Our starting design is a minibinder that lays two helices, joined by a loop, against a HAD family hydrolase from Paenibacillus.

The target: MIQVIISDFDGCILEEKGNHIDAMVSKTIIEMNKQIPVKIVTARATDKSMKEAKEMLLKAGLSHIPIFFRDMNVHDNSPSGLIAYKASMITSLSQEHIVPVIGIGDNETDDEAYHLTNVRHIIRIRWEESVHIPVQSHVINVEEDNLGEVWCEIKKYVEKMGDLHELRRA

The starting binder: MDDDSGMTSEERRARLLKKLAKMDKRFKNRVARYLNRNAYDDPGGSGPSNAEFIQYMKEMFAERVKAVIKKFQ

In silico complex, binder last:
Amino acid sequence: MIQVIISDFDGCILEEKGNHIDAMVSKTIIEMNKQIPVKIVTARATDKSMKEAKEMLLKAGLSHIPIFFRDMNVHDNSPSGLIAYKASMITSLSQEHIVPVIGIGDNETDDEAYHLTNVRHIIRIRWEESVHIPVQSHVINVEEDNLGEVWCEIKKYVEKMGDLHELRRA
Amino acid sequence: MDDDSGMTSEERRARLLKKLAKMDKRFKNRVARYLNRNAYDDPGGSGPSNAEFIQYMKEMFAERVKAVIKKFQ
Repeated sequence: MIQVIISDFDGCILEEKGNHIDAMVSKTIIEMNKQIPVKIVTARATDKSMKEAKEMLLKAGLSHIPIFFRDMNVHDNSPSGLIAYKASMITSLSQEHIVPVIGIGDNETDDEAYHLTNVRHIIRIRWEESVHIPVQSHVINVEEDNLGEVWCEIKKYVEKMGDLHELRRA
Repeated sequence: MDDDSGMTSEERRARLLKKLAKMDKRFKNRVARYLNRNAYDDPGGSGPSNAEFIQYMKEMFAERVKAVIKKFQ
């Protein structure tokens, strides 16, 4: 049984040019969170950007979803800093779990961060090809044109994994 | 060599071009997102510049383009 779903915010929950969370995205996350905790790991680190993210979550009915921000005093705004932050936070959020954790991302820093963790079920949003790194990870690309459709596909995938896991336990 | 999935050479080429166009649009949107929301100026001047992060993104994008083109050959 999947224990937690970890997702980035920008490009995964919030459209790249959006100023609010799409209703289908928020509805789907709310439904999924009732069965499997959803947690957000974001590289946003300024007071303004963090406040904006929290306000968008509140307006979307997602204020109960935990969100974890980067501390720029610990991890700077370099590629290596963002990767190190995400890897550290994802490891902290996943280290208690013996069963699969799902990691969701949409960019290269997410890919590299998950590679540095024990997370092996990775959903990549909007068909970014993997860099040629030898990984023992299960990577699923979700290429739908809008995040509402993307999250519908993610929910289907998670439910199928849950169904197969339940059958094996019986 | 003949990895023919039932598509003509023209259909395979059209799929490749469509995929590359989507990847290019995605990359441009990610750069715009970085400049508008996820990037910030370091007021102390001690962090990497936006140009350095964008160069990282360009290099990673170039590697992904190479991988996609190789896959369609």

The structures and binding effects we'll discuss are computed, not measured, and may be mistaken. The binder's first helix reaches toward acidic target residues, pairing K19 with E129, R26 with E16, R33 with D106 and R37 with D10. On its second helix, F53 and Y56 rest around the target's P79, and R64 pairs with the target's E108. Each round makes substitutions in the best design so far, the incumbent.

Introduce R33Q/S49A and what you get is a predicted improvement in binding. R33 had a salt bridge to the target's D106. Glutamine gives that up, but stays against D10 and E16 and hydrogen-bonds to the backbone of G11. On the second helix, a serine with no stable contact becomes an alanine nestled against the target's N77 and S78, plausibly a good fit for a small, helix-friendly side chain. We can't divide the credit, and both go forward.

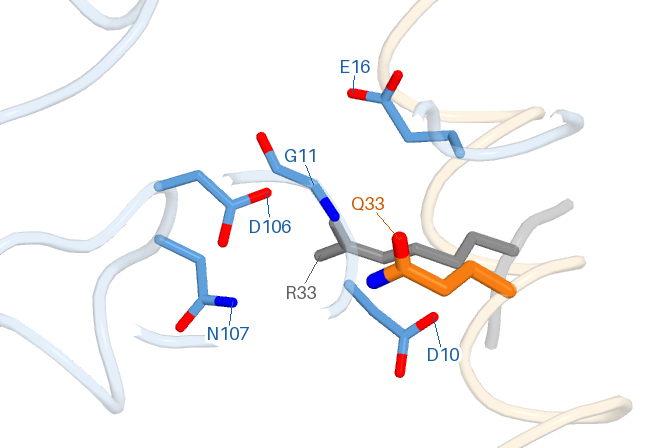
R33Q, with the old side chain gray, the new one orange, and target residues D10, G11, E16, D106 and N107 blue. Throughout, dashed lines are the polar contacts of just the one model drawn; only those that persist from model to model count as bonds in the text.

K19Q/E63D, when placed in the incumbent, shifts predicted binding unfavorably. K19 lay against the target's E128, which glutamine only grazes, and the shorter aspartate loses E63's faint touch on the target's V131. Removing a positive charge beside a glutamate may be the cost. The incumbent stays.

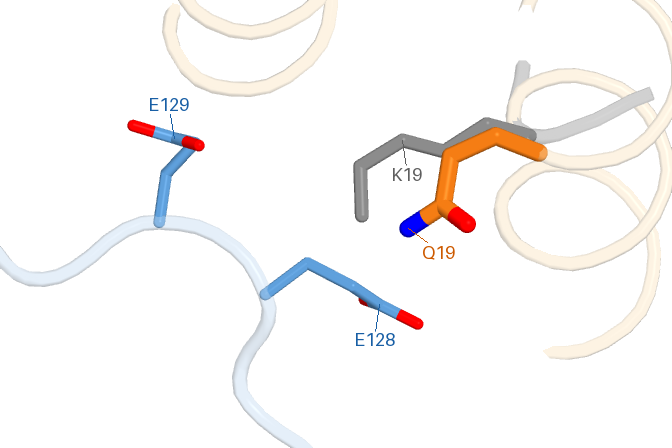
K19Q beside the target's E128 and E129.

I'd call K19R/R30E/R37Q a predicted winner for binding. R37 had a salt bridge to the target's D10, but also crowded the target's positive R44. Glutamine keeps the packing on R44 without that repulsion, and its backbone hydrogen-bonds to the target's T46. R19 stays positive, lightly touching the target's E128 and E129. E30 is a puzzle: it trades salt bridges to the target's E16 and D106 for a like charge near D106, so its companions may be carrying it. All three enter the incumbent.

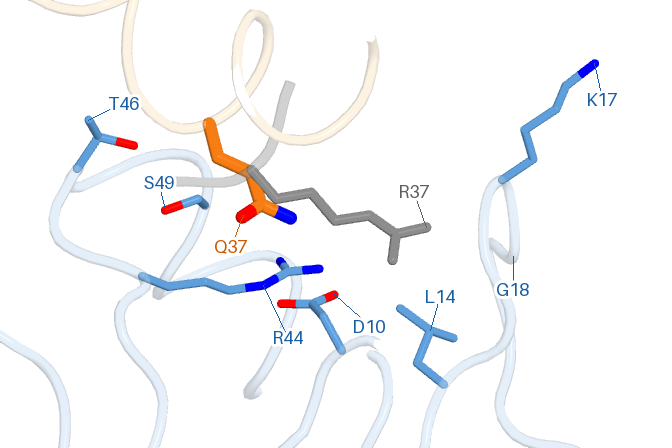
R37Q among target residues including D10, R44, T46 and S49.

For Y56H/E63S/K71E, the computed consequence is a large loss in complex formation. No reliable pose emerges, so we can only reason from the old contacts. Y56 covered the target's P79 and T109, a job the smaller, more polar histidine may do poorly. E63 only skimmed V131, while K71E puts a negative charge near the target's E128 and E129. We keep none of them.

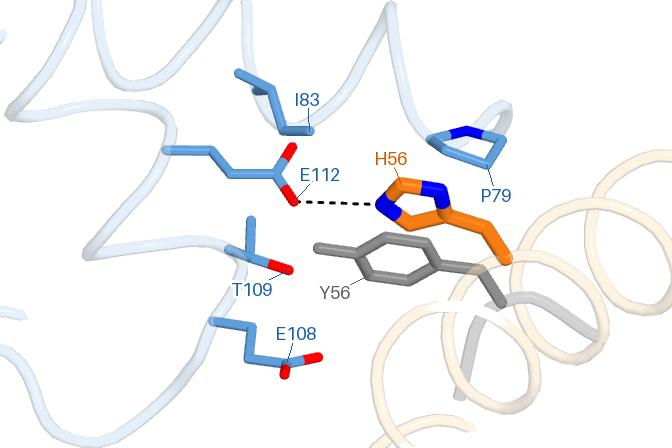
Y56H with target residues including P79, E108 and T109.

Under K22Y/R26K/A49S, the predicted interaction is strongly disfavored, and the model cannot place the binder with confidence. R26 lay against the target's E16 and R126, with salt bridges to E16 and D145; lysine keeps the charge but lacks arginine's broad, flat tip. The variant also removes K22's charge near the target's D145 and undoes the alanine packed against N77 and S78. The incumbent holds.

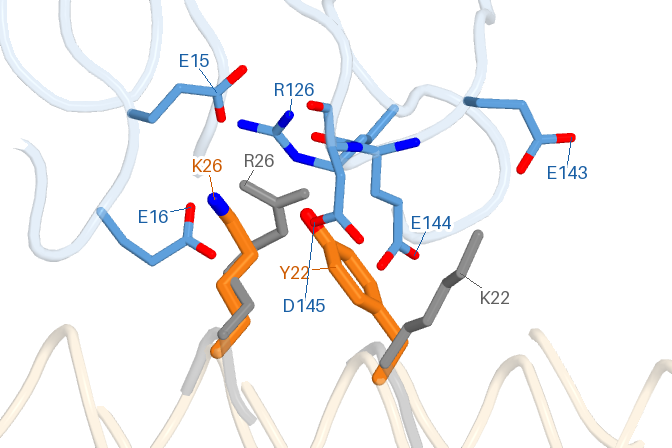
R26K and K22Y, laid onto the earlier pose, near the target's E16, R126 and D145.

Introduce R19G/E52R/K71Y and you get a steep decline in predicted binding, with no trustworthy pose. Two positive side chains disappear from beside the target's E128 and E129, and glycine may also loosen the first helix. E52, which rested on the target's P79, becomes bulkier and reverses its charge. Any of these could matter, and we set them aside.

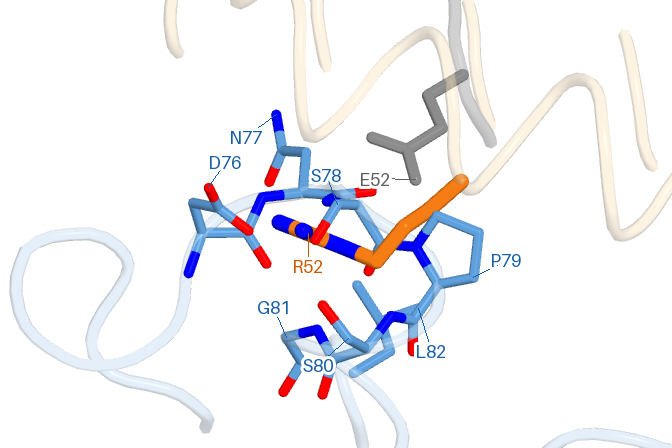
E52R, laid onto the earlier pose, beside the target's stretch from D76 to L82.

R26V/Y34L/K71H, placed in the incumbent, shifts predicted binding sharply for the worse and leaves the pose uncertain. Valine cannot make R26's salt bridges, leucine cannot make Y34's hydrogen bond to the backbone of the target's N77, and histidine is mostly uncharged where K71 approached the target's glutamates. Nothing carries forward.

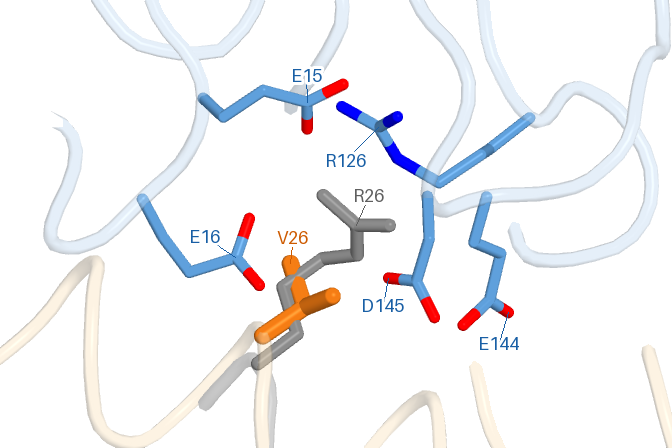
R26V, laid onto the earlier pose, with target residues including E16, R126 and D145.

I'd call K22R/N38Q/K71I a heavy loser for predicted binding. N38 hydrogen-bonded to the target's R70 and sat against N77, and glutamine's extra carbon might overshoot that fit. K22R preserves a charge at the rim, whereas K71I removes one. Without a dependable pose these remain guesses, and the incumbent stands.

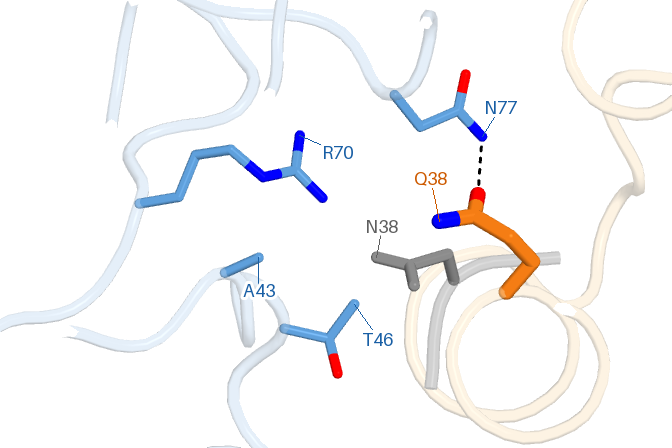
N38Q with the target's A43, T46, R70 and N77.

With R26H/Y34L/D41E, the predicted consequence for the complex is a large loss. The binder shifts position. H26 lies against the target's E128, away from the arginine's partners E16 and D145, and L34 has no lasting contact where tyrosine bonded to N77. In the loop, D41 had leaned on the target's T46; E41 now hydrogen-bonds to the target's A45, T46 and S49. Those new bonds apparently don't repay what is lost, so we drop the variant.

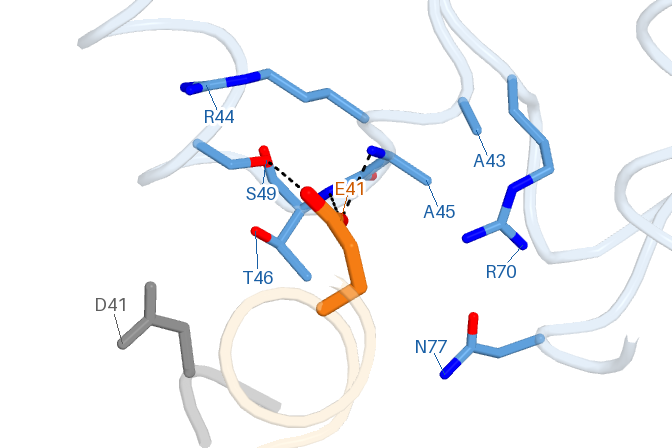
D41E, with the old binder laid onto the new pose, near the target's R44, A45, T46 and S49.

Under Y34P/S46E/E63L, the computed interaction is heavily disfavored, and no convincing pose appears. Proline removes Y34's bond to the target's N77 and probably disrupts the first helix. S46 and E63 had only glancing contacts, with the target's M72 and N77 and with V131, so proline is my main suspect, though it isn't isolated. We stay with the incumbent.

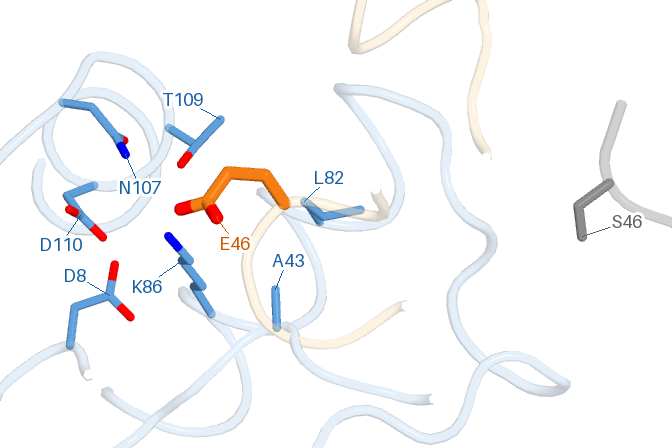
S46E, laid onto the earlier pose, among target residues including D8, K86, N107 and D110.

Introduce Y40P/S46Q/K71R and what you get is better predicted binding. Where K71 merely brushed the target's E128 and E129, arginine lies against W127 and E128 and hydrogen-bonds to the backbone of E128 and S130. Its reach and multiple donors seem to suit that site. Y40 had no regular partner, but P40 meets the target's T46, as the binder's D41 lets go of it, and may stiffen the loop. Q46 makes no steady contact. Together they give us a new incumbent.

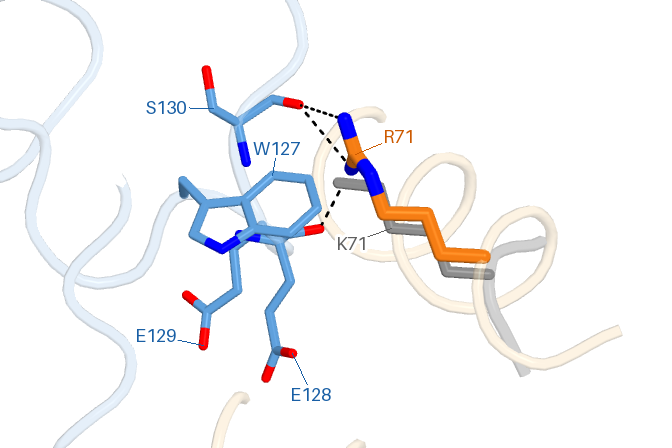
K71R beside the target's W127, E128, E129 and S130.

Y34F/G44T, placed in this incumbent, leaves predicted binding about where it was. Phenylalanine loses the hydrogen bond to the target's N77 backbone but packs against that residue, suggesting that the ring matters more than the hydroxyl. Binder position 44 stays clear of the target either way. The incumbent is retained.

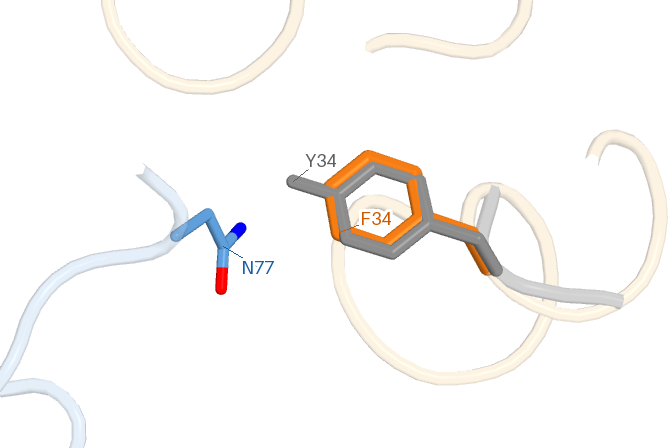
Y34F beside the target's N77.

I'd call M23S/Q37H/A49G a loser for modelled binding. Serine abandons M23's packing on the target's E129, and glycine keeps only a trace of A49's contact with N77 and S78. Histidine exchanges Q37's hydrogen bond to the target's D10 for one to R44. Thinner packing on both helices is a plausible cause, and we keep the incumbent.

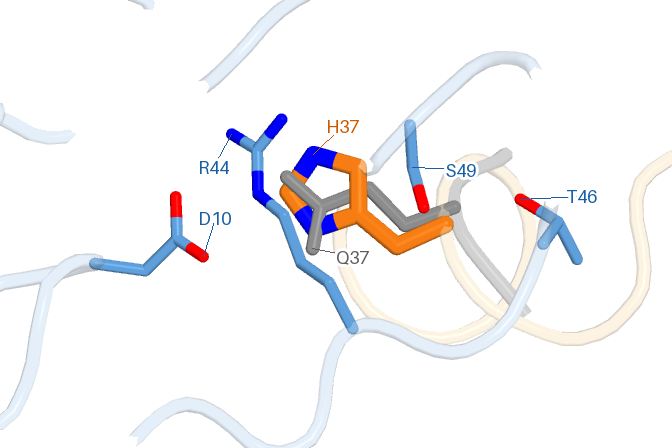
Q37H with the target's D10, R44, T46 and S49.

For R19E/Y56V/R71L, the expected consequence is a large loss in complex formation, with no credible pose. R19 now has a salt bridge to the target's E128, which glutamate would turn into repulsion. Valine takes away the ring over the target's P79 and T109, and leucine cannot supply R71's hydrogen bonds. None is adopted.

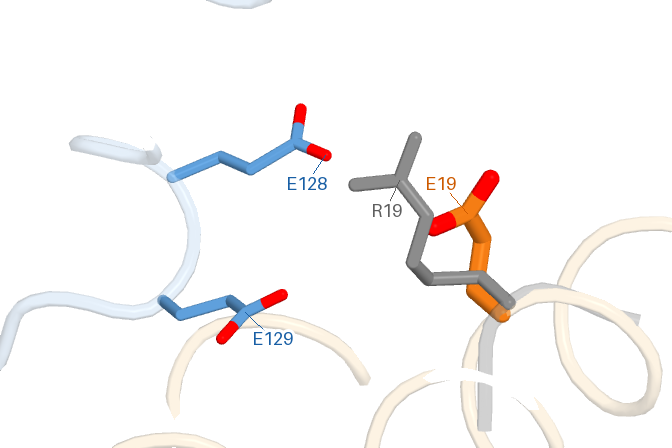
R19E, laid onto the earlier pose, beside the target's E128 and E129.

Under Y34F/N36D, the predicted interaction is essentially unaffected. Again the ring packs on the target's N77 in place of a hydrogen bond, and binder position 36 has no consistent contact before or after. That supports a dispensable hydroxyl, but the incumbent remains.

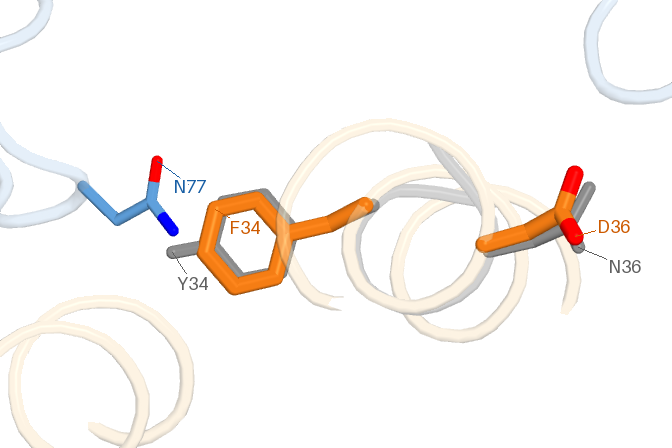
Y34F and N36D, with the target's N77.

Introduce R19S/R26M/R71L and you get a severe decline in predicted binding, without a reliable pose. The binder gives up its salt bridges from R19 to E128 and from R26 to E16, along with R71's hydrogen bonds to the target backbone. Methionine offers length but no charge. Stripping these arginines from an acidic surface is the likely trouble, and the incumbent survives.

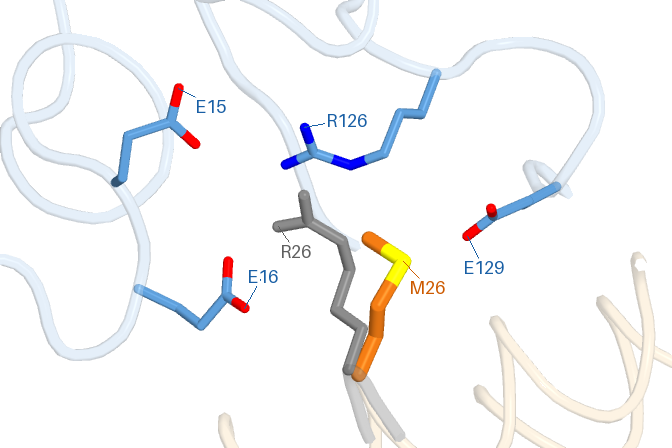
R26M, laid onto the earlier pose, near the target's E15, E16, R126 and E129.

The best design overall is therefore the one from round eleven, carrying K19R/R30E/R33Q/R37Q/Y40P/S46Q/S49A/K71R. Its interface is confidently modelled, and it is predicted to bind far better than the start.

Its sequence: MDDDSGMTSEERRARLLKRLAKMDKRFKNEVAQYLNQNAPDDPGGQGPANAEFIQYMKEMFAERVKAVIKRFQ

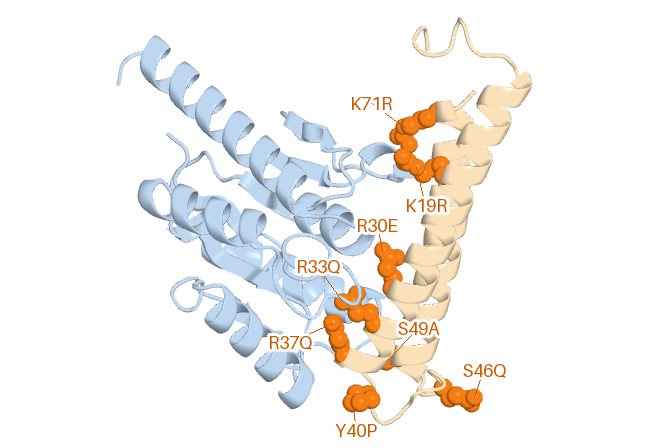
The whole final complex, with the target pale blue, the binder pale orange, and side chains that differ from the start as orange spheres.

So what does this target want? Remembering that every substitution came with others, the predictions favor arginine at binder positions 19 and 71, facing the target's acidic stretch around E128, and at 26, facing E16. Near the target's D10 and R44, they favor neutral glutamines at 33 and 37, so positive charge isn't needed everywhere. Around the target's N77 to P79, the preferred binder has an aromatic ring at 34, tyrosine or phenylalanine, a short hydrogen-bonding asparagine at 38, alanine at 49 and tyrosine at 56. M23 and the loop's P40 add packing, while F53, M60 and R64 hold contacts that were never put to the test.

The predictions argue against replacing those three arginines, especially with acidic or uncharged residues, against losing the rings at 34 and 56, and against putting proline or glycine into the contacting helices.